Client: The target is a tetratricopeptide repeat protein from an unclassified Wolbachia.

Target sequence: MFERVSPVFEKHYGSGHIQVAKLLVSHGGTHGDLGDHKEKKELLEQAFPIFEEHYGPDHPEVAKLLADLCEVYGTLGDHKKQQESFARAVSIFKEHQSPNHF

Starting antibody Fv: VH: EVQLVESGGGVVQPGGSLRLSCAASGFFIVLRNVHWVRQAPGKGLEWVSVIDAIGGETYYADSVKGRFSISRDDSKNSLYLQMNSLRTEDTALYYCAKQSSGYPADDGGESYYLDVWGQGTTVTVSS VL: QSVLTQPPSASGTPGQRVTISCSGSSSNIGRNSVNWYQQLPGTAPKLLIYSNNKRASGVPDRFSGSKSGTSASLAISGLQSEDEADYYCAALENPFIFVFGGGTKLTVL

Modelled complex:
């Protein structure tokens, strides 16, 4: 399923297009829901550089994807990558909060 | 594996207090919206409260506003519900539930749902 | 009163198709995705359908969902005795608050 859909979208939009990356994230969610956590990880990792390029490395959308990666790394036992993704996601989210206005 | 485990339920008289806990594993609770949902005996599901990711902003159902307080302890990866001034109508099985990160929906928006539920903890308020 | 309206009960015989309706408003179903939860007797609710029509992990393809305007529908084809459960629709009312239907008790005759 993924391979047939991905080549069609890549031909129409290009392999580095944000719409292809969003499709990868959606397909990764489906695989995670079916218990295929390795495939979810691979799809999210494929989408990640496209998100960074499109949004910028410190954008909240990148942080949301980092939170998803954090969860899948934990499920797969890669605690180093889990912690790295967590720390980066938290850092980005905190930069977009300004509770102290005085 | 993503799991939520509730505890702290019990029997209390009207006007009493209880504190419920929900221990999260397999994800960091600070990165997700997490909810309390309750179900009175023989009744349907009723949304109670949420704490949002990172900033910790809180929202409550009108039926519990001013009496219940949701919080989390990021270092213990745990969610809490402090219930004060309890009433007989608060008798229910209390679930915590994790909100999904959001997937792009076919209609152009984002799809959010409660993807993981605990088994619940029972609160009984009776004289 | 629940914010979303469901019939309180539904029934069918094994092999039949049953539908469960869910009616909301422009502030919930009209702008947000509909989810369905199955609650088997004595168990916690479990995600059944998300994003209007996508099946959660392990859900058989005889379950399907749809949405039109401010209404949604859950269909169960090839009804089986293990489908006897309570079914709840849900949607966001705003970015933070979920609203639920009152639940439908499905009986398999």

Consultant: All structures and outcomes here are computed predictions, not measurements.

Client: The first replacement is H:G55A, at a CDR-H2 glycine with no steady target contact. Numbering is sequential along each chain: H: is heavy, L: is light, and target residues are unprefixed.

Consultant: Predicted affinity is essentially unchanged, so the starting Fv remains the working design. The alanine grazes Gln97, probably too lightly to matter.

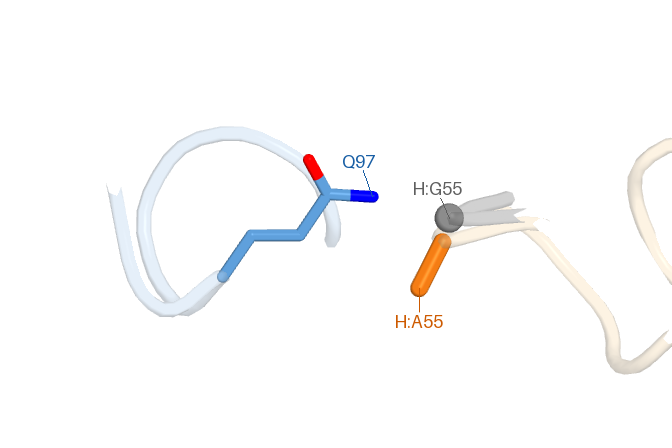
H:G55A near Gln97, with the old side chain gray, the new one orange and target residues blue. These views use one predicted model apiece and draw its polar contacts as dashes; a bond that most other predictions lack is treated as absent in the text.

Client: What about H:K98P with H:Y103W, in CDR-H3? H:Lys98 forms a salt bridge with Glu71, and H:Tyr103 brushes Val25.

Consultant: The pair is computed to be highly unfavorable and is dropped. No reliable binding pose emerges. Proline removes the charge and may distort the loop's base, while tryptophan adds bulk, but neither can be blamed alone.

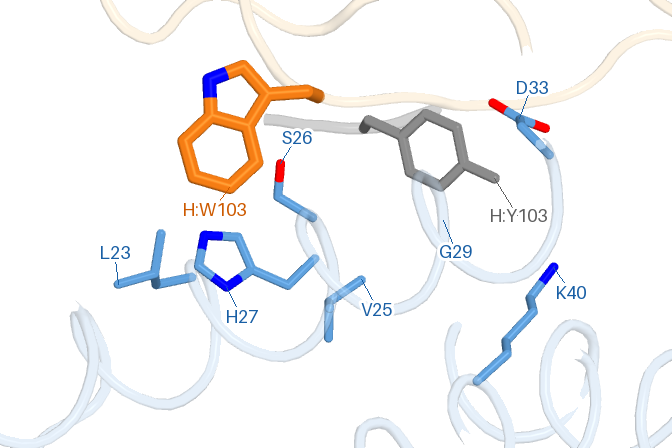
H:Y103W, overlaid on the earlier pose, among Leu23, Val25, Ser26, His27, Gly29, Asp33 and Lys40.

Client: Next is H:F28W. This CDR-H1 phenylalanine rests against Cys70, Gln82 and Phe86.

Consultant: Predicted affinity decreases sharply, so phenylalanine stays. The variant cannot be placed with confidence; perhaps the larger ring does not fit this patch.

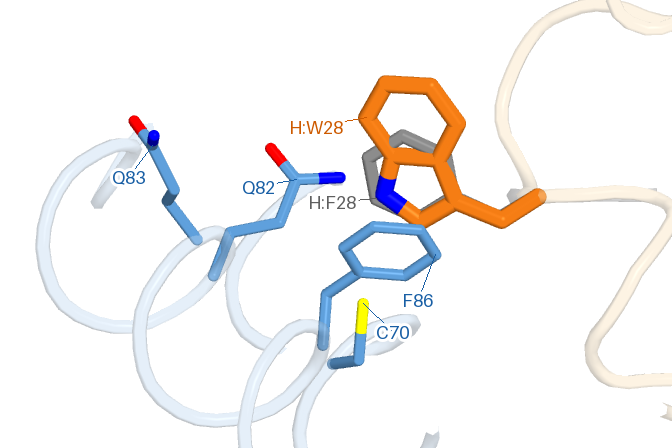
H:F28W beside Cys70, Gln82, Gln83 and Phe86.

Client: And H:K98H with H:Y103S, again changing the bridge to Glu71 and the light touch on Val25?

Consultant: Together they are predicted to be harmless, but bring no gain and are not kept. Histidine hydrogen-bonds to Glu71, and serine skims Ser26. The pose shifts, and L:Ser57 loses some contact with Asp33. Apparently neither the salt bridge nor the tyrosine ring is indispensable here.

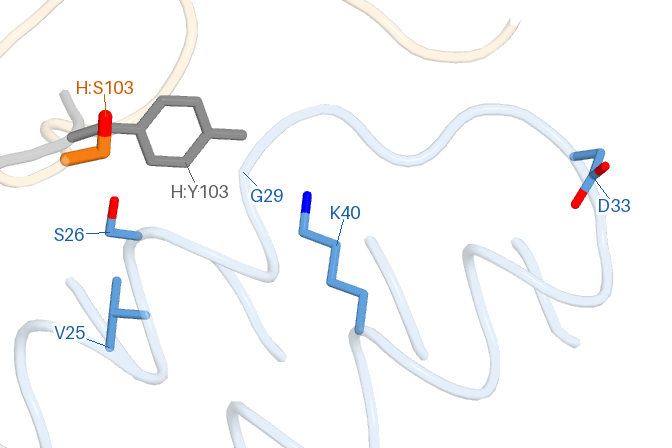
H:Y103S with Val25, Ser26, Gly29, Asp33 and Lys40.

Client: H:Leu31, in CDR-H1, nestles against Ala67, Phe86 and Phe93. How does H:L31R fare?

Consultant: It is predicted to destabilize the complex severely and is discarded. There is no dependable pose, plausibly because a long, charged side chain is costly to bury among nonpolar neighbors.

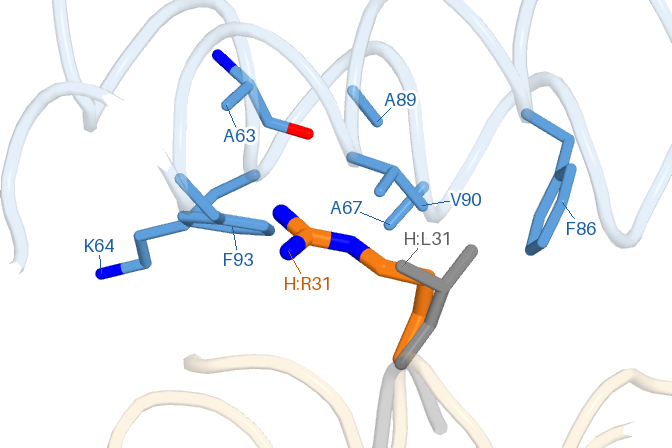
H:L31R, overlaid on the earlier pose, with Ala63, Lys64, Ala67, Phe86, Ala89, Val90 and Phe93.

Client: What does H:G55R do at the glycine that lacks a steady partner?

Consultant: Predicted affinity increases, and this becomes the working design. Arginine only brushes His96, Gln97 and Ser98, but the pose moves. H:Leu31 gains Ala89, and the H:Ala53 backbone hydrogen-bonds to Gln97. Packing is lost between H:Val2 and Glu71, H:Ile54 and Val90, and L:Ser57 and Asp33. The benefit may come from this repositioning more than from arginine's own contacts.

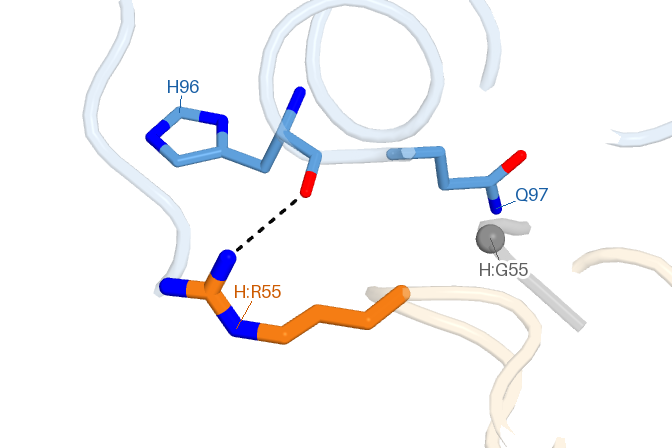
H:G55R near His96 and Gln97, with the old binder overlaid on the new pose.

Client: Then comes H:R55H, replacing that arginine and its glancing contacts with His96, Gln97 and Ser98.

Consultant: It comes out level in the prediction, so arginine stays. Histidine leans on His96 and makes a backbone-to-backbone hydrogen bond with Ser98. A full positive charge seems unnecessary here.

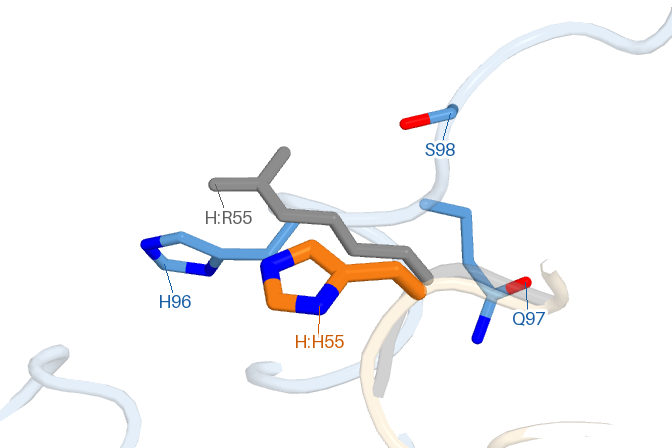
H:R55H with His96, Gln97 and Ser98.

Client: How about H:F28L plus H:S101R? H:Phe28 contacts Cys70, Gln82 and Phe86, while H:Ser101 in CDR-H3 hydrogen-bonds to Asp68.

Consultant: This variant comes out far behind in the prediction and is set aside, with no trustworthy pose. Leucine may cover the ring's patch poorly, or arginine may be too large despite the nearby acid. Their effects cannot be separated.

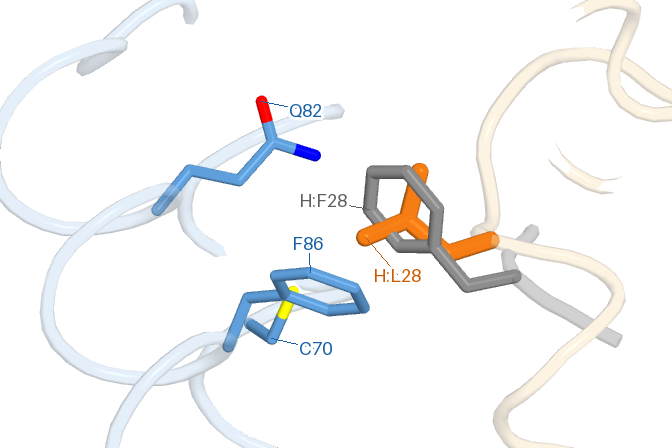
H:F28L beside Cys70, Gln82 and Phe86.

Client: In CDR-H2, H:Ala53 bonds to Gln97 through its backbone. What happens with H:A53V?

Consultant: It is predicted to stabilize the complex and joins the working design. Valine keeps that bond and reaches Phe93, while H:Val30 gains contact with Val90. Its extra methyl groups probably help cover the exposed aromatic ring.

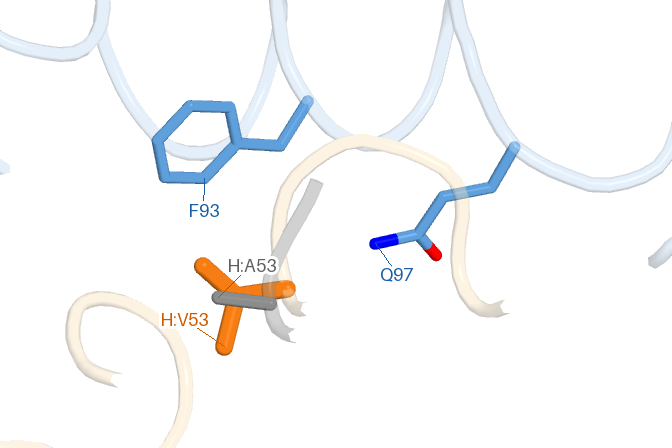
H:A53V with Phe93 and Gln97.

Client: And H:G56L in the same loop, where glycine scarcely reaches Gln97?

Consultant: Predicted affinity holds steady, and the replacement is not kept. Leucine lies against Gln97, but H:Val30 loses Val90, so the changes may cancel.

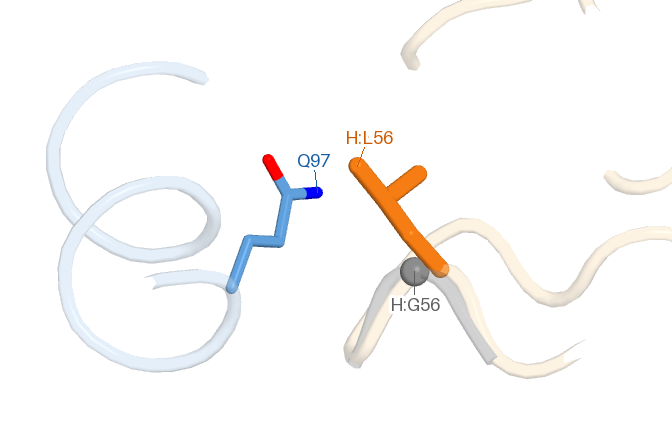
H:G56L beside Gln97.

Client: H:Gly102 in CDR-H3 has no lasting target contact. What of H:G102N?

Consultant: It is computed to be neutral, so glycine stays. Asparagine merely grazes Val25, which offers its amide no polar side chain to pair with.

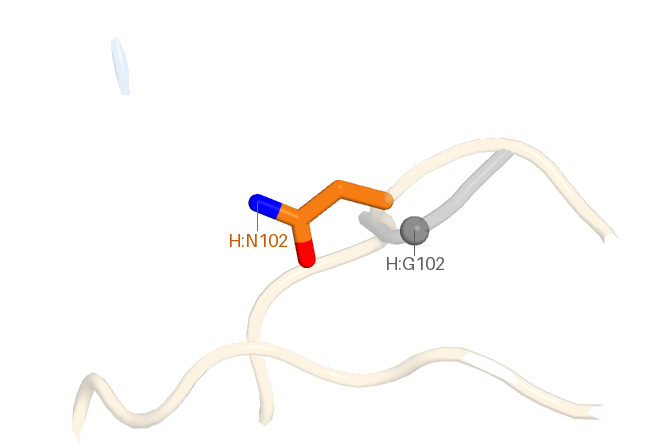
H:G102N, with no target residue close enough to be drawn.

Client: Now H:V30E with H:R55N. H:Val30 in CDR-H1 sits against Phe86 and Val90, and H:Arg55 lightly touches His96 and Gln97.

Consultant: The pair is predicted to be helpful, and both enter the working design. Each new residue keeps those same partners, while H:Pro104 gains packing against Val25. These contacts do not clearly explain the improvement, and neither replacement can take the credit alone.

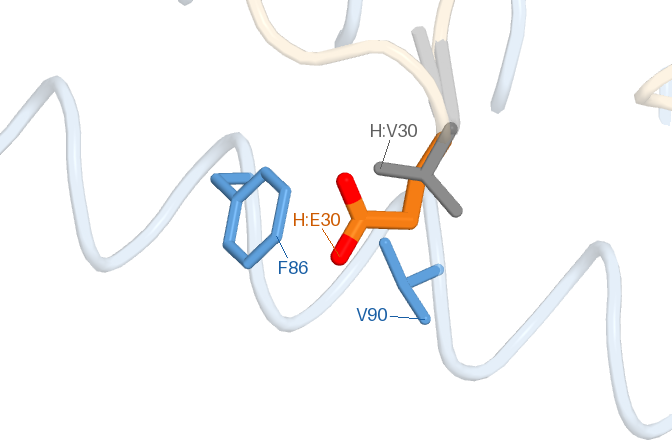
H:V30E with Phe86 and Val90.

Client: What follows from H:E30W, given that the glutamate lies on Phe86 and Val90?

Consultant: Predicted affinity decreases, so glutamate is retained. Tryptophan keeps Val90 but trades Phe86 for Lys94, and H:Pro104 loses Lys22 and Val25. The bulky ring may disturb how the other loops sit.

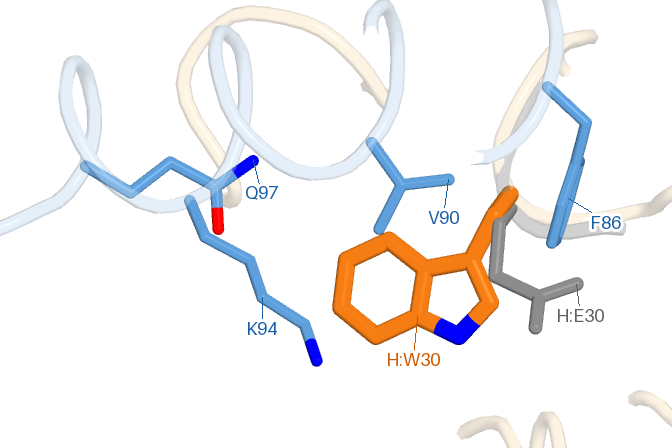
H:E30W among Phe86, Val90, Lys94 and Gln97.

Client: In the working design, H:Tyr103 rests on Gly29 and hydrogen-bonds to Lys40. What about H:Y103F?

Consultant: The prediction is about even, and tyrosine stays. Phenylalanine contacts Val25, Gly29, Lys40 and Asp68, so broader packing may offset the missing hydrogen bond.

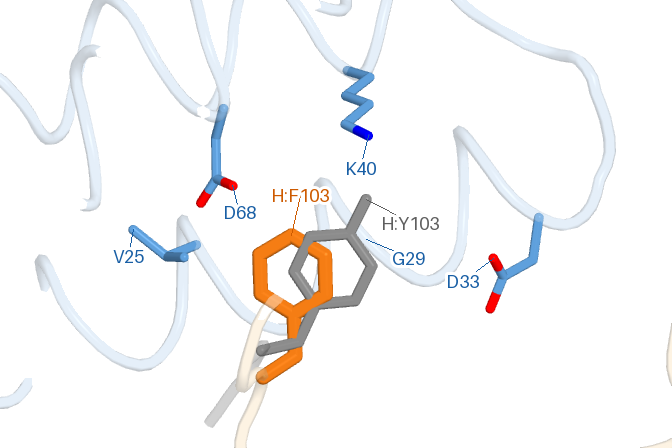
H:Y103F with Val25, Gly29, Asp33, Lys40 and Asp68.

Client: And H:L31Y? The leucine now touches Ala67, Cys70, Phe86 and Phe93.

Consultant: It is predicted to be very harmful and is rejected. As with arginine, no convincing pose appears, suggesting a snug nonpolar site that resists larger side chains with polar ends.

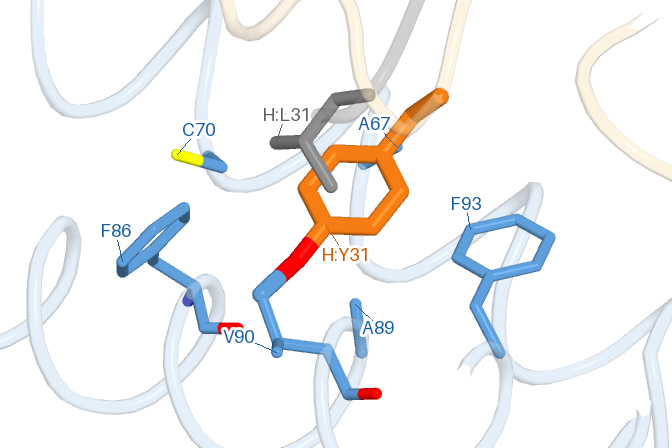
H:L31Y among Ala67, Cys70, Phe86, Ala89, Val90 and Phe93.

Client: Which design is best overall?

Consultant: The one carrying H:V30E, H:A53V and H:G55N. It comes out far ahead of the start in the prediction, with a confidently modelled interface.

Final sequence: VH: EVQLVESGGGVVQPGGSLRLSCAASGFFIELRNVHWVRQAPGKGLEWVSVIDVINGETYYADSVKGRFSISRDDSKNSLYLQMNSLRTEDTALYYCAKQSSGYPADDGGESYYLDVWGQGTTVTVSS VL: QSVLTQPPSASGTPGQRVTISCSGSSSNIGRNSVNWYQQLPGTAPKLLIYSNNKRASGVPDRFSGSKSGTSASLAISGLQSEDEADYYCAALENPFIFVFGGGTKLTVL

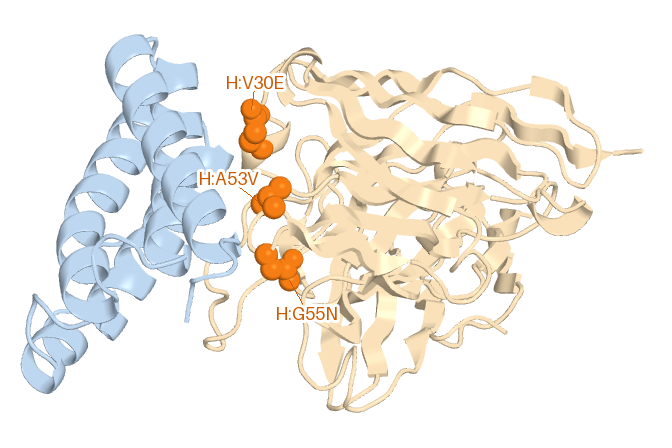
The final complex, with the target pale blue, the binder pale orange and side chains that differ from the start as orange spheres.

Client: What does this target want from a binder?

Consultant: The predictions favor closely fitted hydrophobic side chains on the helical surface around Phe86 and Phe93: phenylalanine at H:28, leucine at H:31 and valine at H:53, alongside H:Ile54. The backbones of H:Val53 and H:Ile54 also hydrogen-bond to Gln97. Glutamate at H:30 is favored together with asparagine at H:55, a position that accepts several polar residues.

Around that core, the modelled complex has salt bridges from H:Arg32 to Asp68 and Glu71 and from H:Glu110 to Lys64. H:Tyr112 hydrogen-bonds to Lys64, L:Tyr50 does so to Asp33, and H:Pro104 covers Lys22 and Val25, though no variant tests these positions.

The predictions argue against arginine or tyrosine at H:31 and tryptophan at H:28 or H:30, as well as the pairs H:K98P with H:Y103W and H:F28L with H:S101R. They favor preserving the fit of H:Phe28 and H:Leu31 while adding modest packing beside them.